The target was the putative coenzyme F420-dependent oxidoreductase Rv3520c from Acidimicrobiales.

Target sequence: MQQRPGMTVPLPGHLHAQRDNYKKLADLGYTDIWSAEADGADAFTPLAMAAAWEPRLRLGTAIVPAYTRSPALMAQSVATLADAAPGRFAIGIGSSSNVIVERWNAIPFVEPYKKVRDIVRFLQDAMTGEKITKQYDTFNIDGFRLGIRPETKPQILVAALREGMLKLAGREADGQ

Starting binder sequence: GMSAYEKQEMRHDEYQESKRKLAKAFKKLQKDGDDDDDDKEELRRAMRESQRAFDKFLDAMQKYSQ

All structures and binding effects here were computed rather than measured, and could be mistaken.

The first mutant made Arg44Lys and Gln51Ala in the binder's second helix. Arg44 had grazed the target's Leu28 and Tyr30, while Gln51 hydrogen-bonded to the target's Thr8, including its backbone. Next to the starting baseline, it was predicted to bind about equally well and was not kept. In a shifted pose, Lys44 leaned on the same pair and Ala51 only brushed Thr8. The hydrogen bonds were either dispensable or offset by new packing.

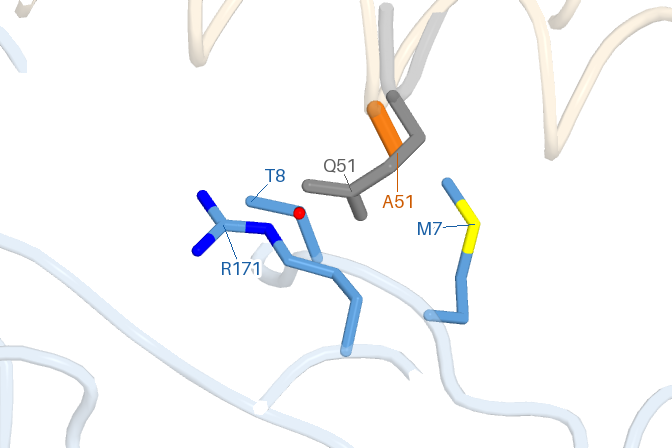
Gln51Ala beside the target's Met7, Thr8 and Arg171, with the old side chain gray, the new one orange and target residues blue. Dashes in these pictures mark polar contacts in a single prediction; some don't hold up in repeat predictions, and the text doesn't count them.

Gln8Ile and Asp34Trp replaced a first-helix residue that skimmed the target's Val99 and Trp104, and a loop residue salt-bridged to its Lys24. All told, predicted binding hardly differed, and the baseline stood. The binder repositioned, with Ile8 against the target's Ser97 and Trp34 against its Lys24 and Leu28. Other contacts came and went, suggesting an even trade.

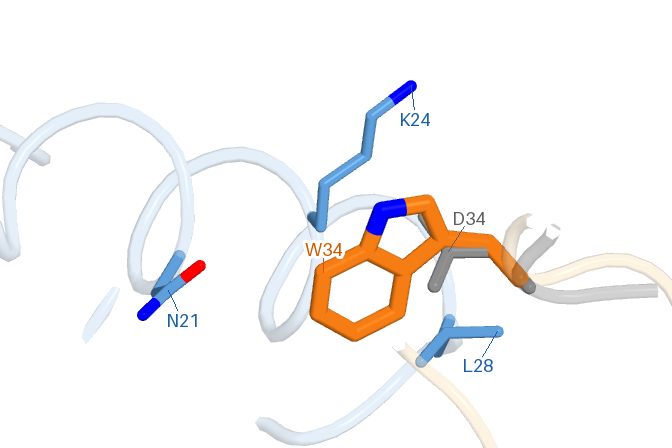
Asp34Trp near the target's Asn21, Lys24 and Leu28, with the old binder overlaid on the new pose.

Phe57Tyr and Ser65Thr both lay in the second helix, where Phe57 had scarcely reached the target's Ala38 and Asp39, and Ser65 had rested on its Ser97 and Asn98. The pair improved predicted binding and became the baseline. Tyr57 packed against Asp39 and hydrogen-bonded to it, while Thr65 only grazed Asn98. A hydroxyl meeting a carboxylate was the likelier explanation, though neither substitution was tested alone.

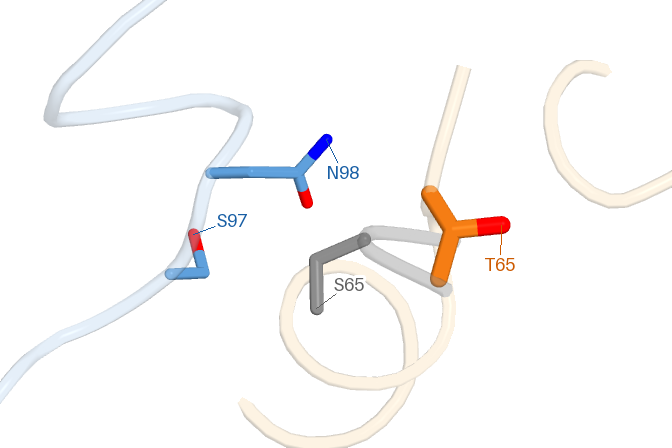
Ser65Thr beside the target's Ser97 and Asn98.

Next came Arg48Tyr, at a position without steady target contact, and Phe54Tyr, whose original ring lay on the target's Thr8 and Ala36. With both present, the binder's hold was expected to loosen, so they were dropped. Tyr48 found no lasting partner, and Tyr54 kept the same neighbours. Its hydroxyl may have been awkward to bury, but the contacts did not explain the loss.

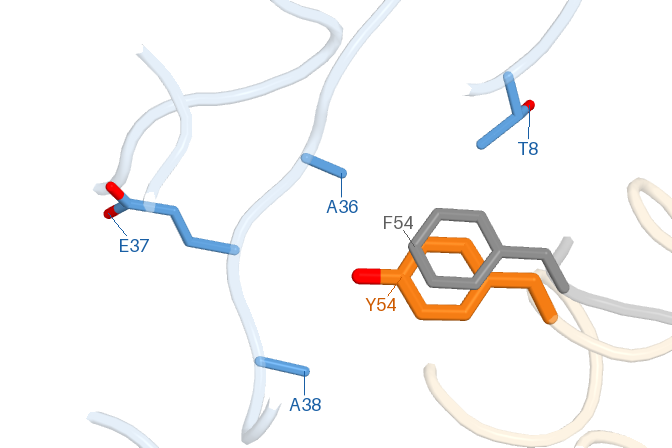
Phe54Tyr among the target's Thr8, Ala36, Glu37 and Ala38.

Gln30Gly changed a loop residue that brushed the target's Lys24, and Met47Leu a helical one nestled against its Met7, Leu25 and Tyr30. Predicted affinity rose, and this became the baseline. Leu47 kept all those partners, while Gly30 made no steady contact. The binder's Phe26 and Leu29 gained backbone hydrogen bonds to Lys24, which lost its salt bridge to the binder's Asp34. Glycine may have let the loop settle, or leucine may have filled the hydrophobic patch more neatly.

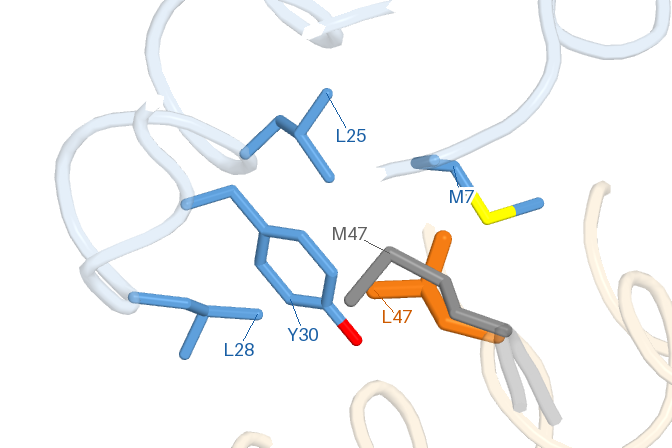
Met47Leu among the target's Met7, Leu25, Leu28 and Tyr30.

The following mutant combined Asp13Ala, Phe54Trp, Leu58Tyr and Asp59Asn. Neither aspartate had engaged the target steadily; Phe54 sat on the target's Thr8 and Ala36, and Leu58 skimmed its Ala38. The computed outlook was positive, and all were carried forward. Trp54 retained both partners, Tyr58 grazed the target's Ile63, and Ala13 and Asn59 stayed out of contact. A broader ring at 54 or less negative charge could have helped, but the contributions were inseparable.

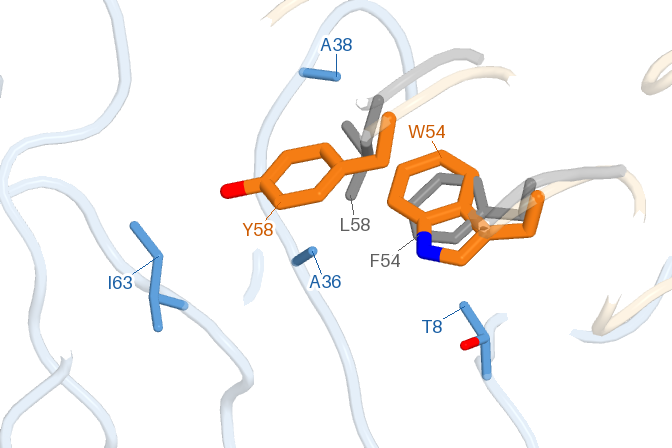
Phe54Trp and Leu58Tyr near the target's Thr8, Ala36, Ala38 and Ile63.

Leu22Ala, Phe26Lys, Arg48Phe and Gln62Glu came together. In the first helix, Leu22 had rested on the target's Pro12, and Phe26 on its Leu11, Asn21 and Lys24. Arg48 lacked a steady partner, and Gln62 met the target's Ser96. Against the baseline, the mutant was predicted to bind far worse and was discarded. No reliable pose emerged. Stripping away hydrophobic surface and putting a positive charge near Lys24 were plausible causes.

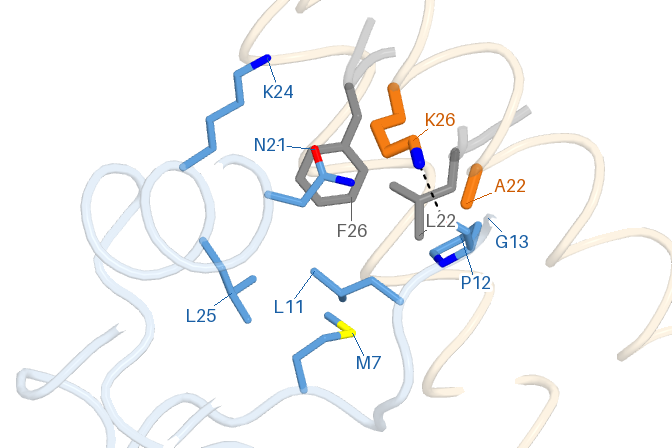
Phe26Lys and Leu22Ala with the target's Leu11, Pro12, Asn21 and Lys24.

Leu22Tyr and Ala23Val enlarged the two binder residues lying against the target's Pro12. Overall, modelled binding was much weaker, and the baseline stayed. Both still met Pro12, and Tyr22 also reached the target's Met7. Farther away, the binder's His12 lost its hydrogen bond to the target's Asp39, and its Met61 left the target's Ala38. Extra bulk may have disturbed how the helices were seated.

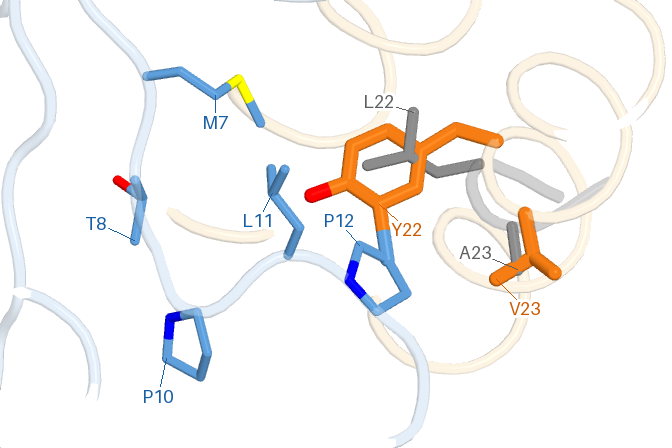
Leu22Tyr and Ala23Val around the target's Met7, Leu11 and Pro12.

His12Lys replaced that first-helix partner of the target's Asp39, and Lys19Asn a residue just reaching its Pro12. They left predicted binding essentially unmoved and were not retained. Lys12 formed a salt bridge to Asp39, and Asn19 settled against Pro12. The carboxylate seemed to accept either donor, with no evident reward for a full charge.

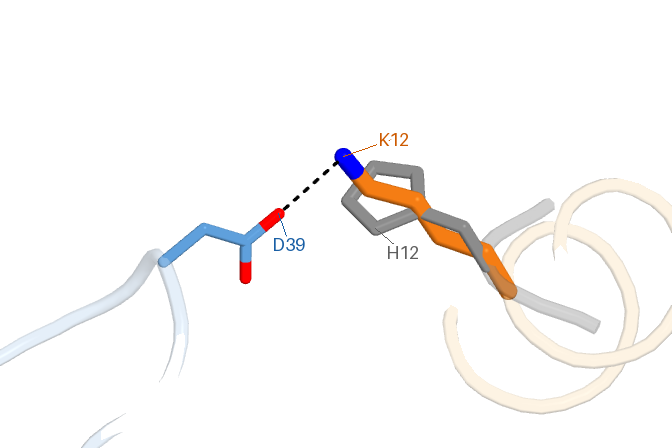
His12Lys facing the target's Asp39.

Leu22Ile and Phe26Gln revisited the leucine on the target's Pro12 and the ring against its Leu11, Asn21 and Lys24. With these in place, the hold was expected to loosen sharply, and they were set aside. Ile22 still met Pro12. Gln26 hydrogen-bonded to Asn21 but gave up the ring's packing, and the binder's Leu29 let go of Lys24. A polar bond was probably poor payment for that buried surface.

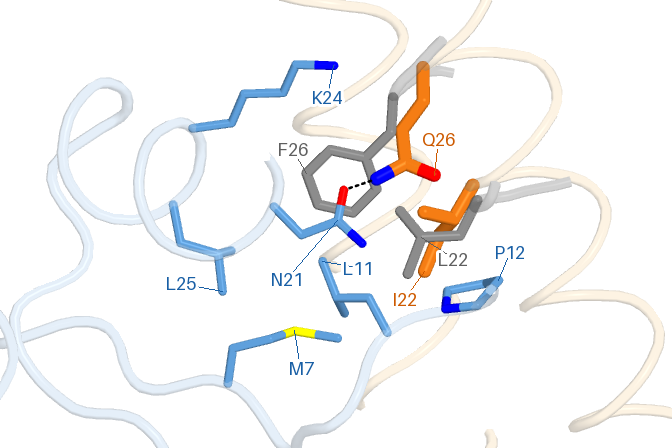
Phe26Gln and Leu22Ile near the target's Leu11, Pro12, Asn21 and Lys24.

Ala23Gln lengthened a side chain on the target's Pro12, while Gln51Lys replaced the hydrogen-bonding partner of its Thr8. Computed affinity stayed about where it was, as did the baseline. Gln23 remained on Pro12, and Lys51 lay along the target's Gly6 and Met7. Once again, the Thr8 hydrogen bonds appeared replaceable.

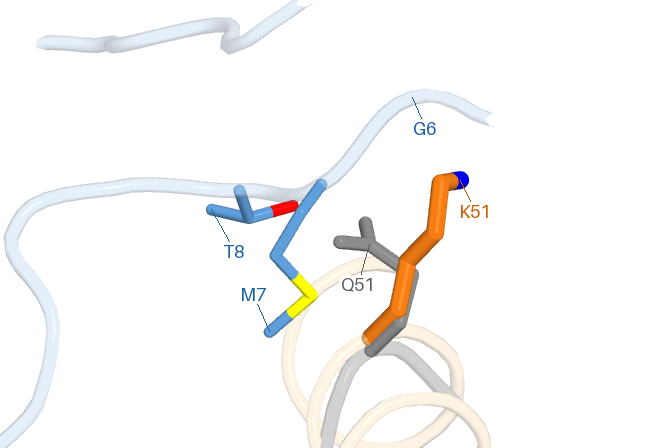
Gln51Lys beside the target's Gly6, Met7 and Thr8.

Ala23Tyr and Leu43Phe put rings where the binder had touched the target's Pro12 and Leu28, respectively. The predicted outlook was strongly negative, and neither was kept. Tyr23 stayed on Pro12, but the pose moved and Phe43 met the target's Met7 and Tyr30 instead. The binder's Lys40 and Arg44 also lost Leu28, suggesting that the added bulk had displaced the start of the second helix.

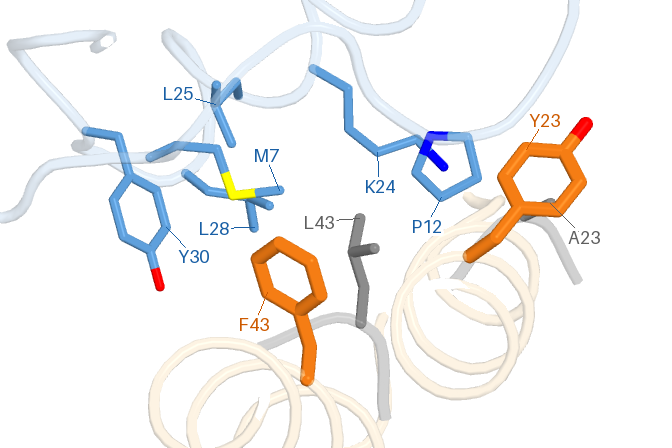
Leu43Phe and Ala23Tyr with the target's Met7, Pro12, Leu28 and Tyr30.

Leu47Trp enlarged the residue against the target's Met7, Leu25 and Tyr30, and Thr65Ser restored serine at a position now resting on its Ser97. Beside the baseline, this mutant was predicted to bind far worse and was dropped. Ser65 met the target's Asn98. Trp47 lay on the target's Gly6 and Met7, away from Leu25 and Tyr30, and the binder's Leu43 and Trp54 lost packing too. The indole was probably too large for the patch.

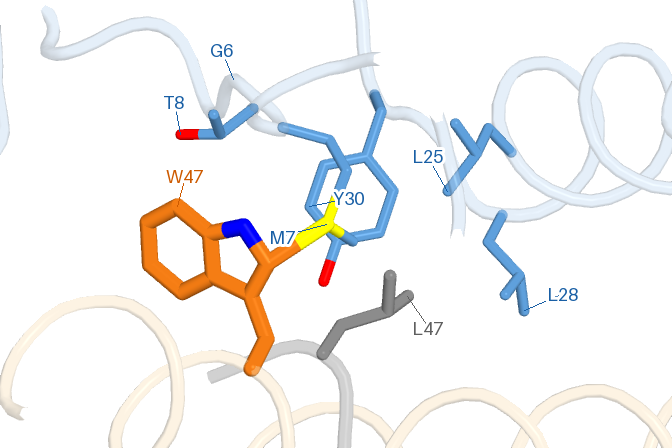
Leu47Trp near the target's Gly6, Met7, Leu25 and Tyr30.

Leu43Met changed a contact with the target's Leu28, and Met61His a second-helix residue spanning its Ala38, Ile100 and Trp104. Taken together, they gave weaker modelled binding, so the baseline stood. Met43 kept Leu28, but His61 retained only Trp104. A polar ring presumably covered this nonpolar surface less well than flexible methionine.

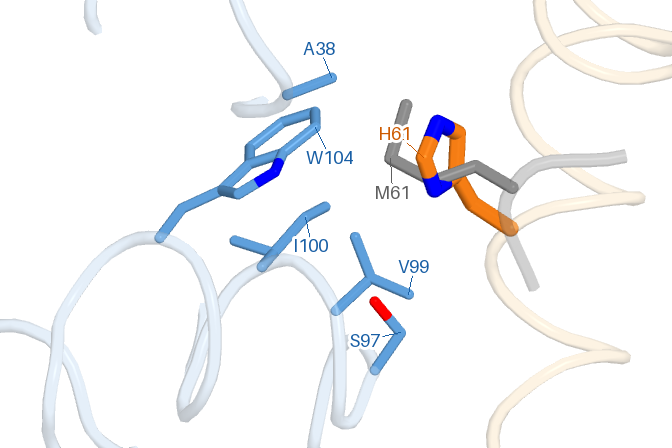
Met61His near the target's Ala38, Ile100 and Trp104.

Another mutant carried Leu22Val, Phe26Tyr, Ser50Leu and Met61Lys. On the target, Leu22 had touched Pro12; Phe26, Leu11, Asn21 and Lys24; Ser50, only the edge of Met7; and Met61, Ala38, Ile100 and Trp104. The set severely impaired predicted binding and was discarded. Val22 kept Pro12, Leu50 reached Met7 and Pro12, and Tyr26 added a hydrogen bond to Asn21's backbone. Lys61 gained a backbone hydrogen bond to the target's Ser97 but lost Ala38 and Ile100. That lost packing, and the broken bond between the binder's Leu29 and Lys24, may have outweighed the additions.

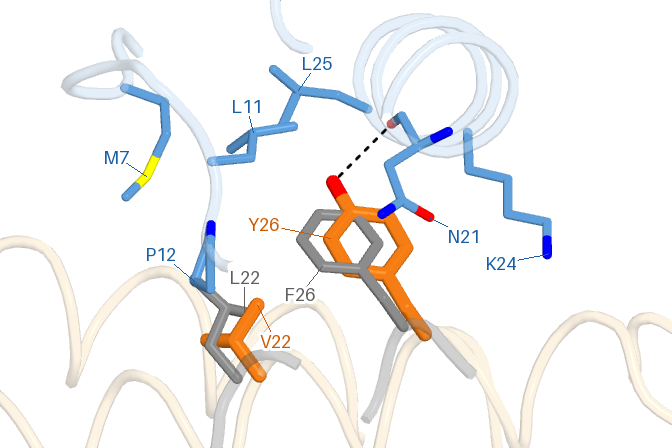
Phe26Tyr and Leu22Val near the target's Leu11, Pro12, Asn21 and Lys24.

Leu47Ser and Met61Ile altered the residues on the target's Met7, Leu25 and Tyr30 patch and its Ala38, Ile100 and Trp104 patch. Given both, the hold was expected to slacken greatly, and they were not kept. The pose shifted, with Ile61 on the target's Val99, Ile100 and Trp104, while Ser47 merely grazed Met7 and Tyr30. Leaving that first patch poorly covered was the likelier cost.

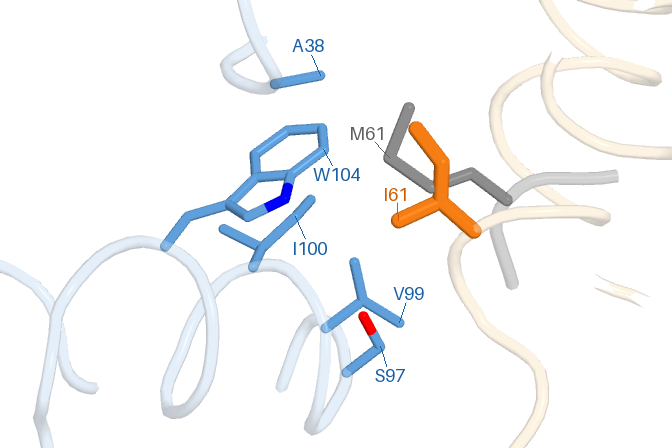
Met61Ile among the target's Ala38, Val99, Ile100 and Trp104.

Phe26Trp enlarged the ring against the target's Leu11, Asn21 and Lys24, and Tyr57His replaced a hydrogen-bond donor to its Asp39. Predicted affinity fell steeply, and the baseline remained. Trp26 exchanged Lys24 for the target's Leu25, and the binder's Leu29 lost its bond to Lys24. His57 hardly reached Asp39, and the binder's His12 released it too. Disruption at either site could have accounted for the fall.

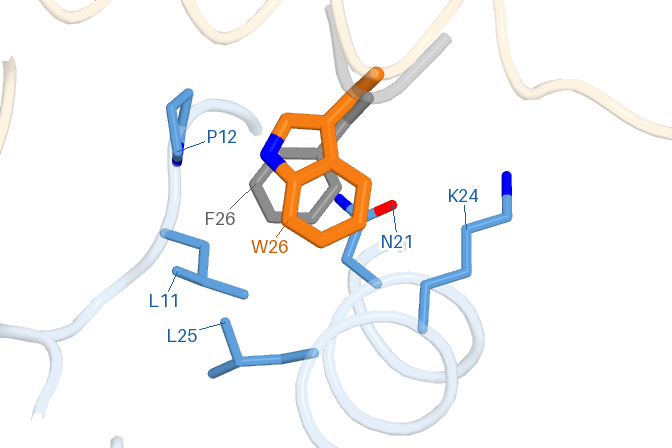
Phe26Trp among the target's Leu11, Asn21, Lys24 and Leu25.

The best design therefore carried Asp13Ala, Gln30Gly, Met47Leu, Phe54Trp, Phe57Tyr, Leu58Tyr, Asp59Asn and Ser65Thr. It was predicted to bind far better than the start, with a confidently modelled interface.

Final binder sequence: GMSAYEKQEMRHAEYQESKRKLAKAFKKLGKDGDDDDDDKEELRRALRESQRAWDKYYNAMQKYTQ

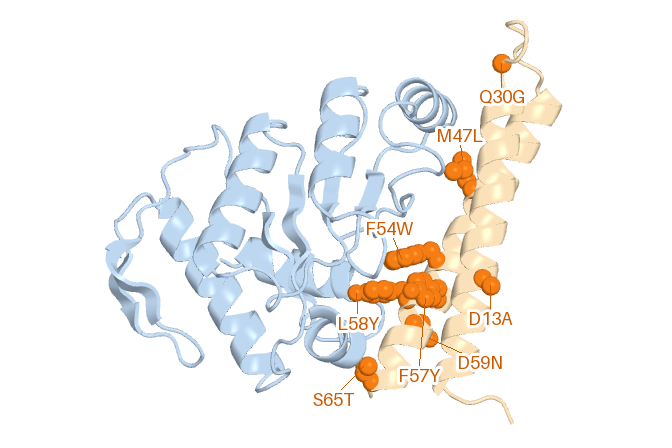
The final complex, with the target pale blue, the binder pale orange and side chains differing from the start as orange spheres.

The predictions favored well-fitted hydrophobic side chains, although substitutions always came in groups, leaving individual preferences inferred. On the binder, that meant Phe26 against the target's Leu11, Asn21 and Lys24; Leu47 on its Met7, Leu25 and Tyr30; and Met61 across its Ala38, Ile100 and Trp104. Leu22 on the target's Pro12, Leu43 on its Leu28, and Trp54 on its Thr8 and Ala36 completed the packing. The favored polar contacts were Tyr57 and a donor at 12 facing the target's Asp39, and backbone bonds from binder residues 26 and 29 to its Lys24. Binder position 51 was permissive, and 23 tolerated alanine or glutamine. The predictions argued against replacing Leu22, Phe26 or Met61, putting very large or small polar residues at 47, crowding 23 or 43 with rings, and trading hydrophobic packing for an extra hydrogen bond.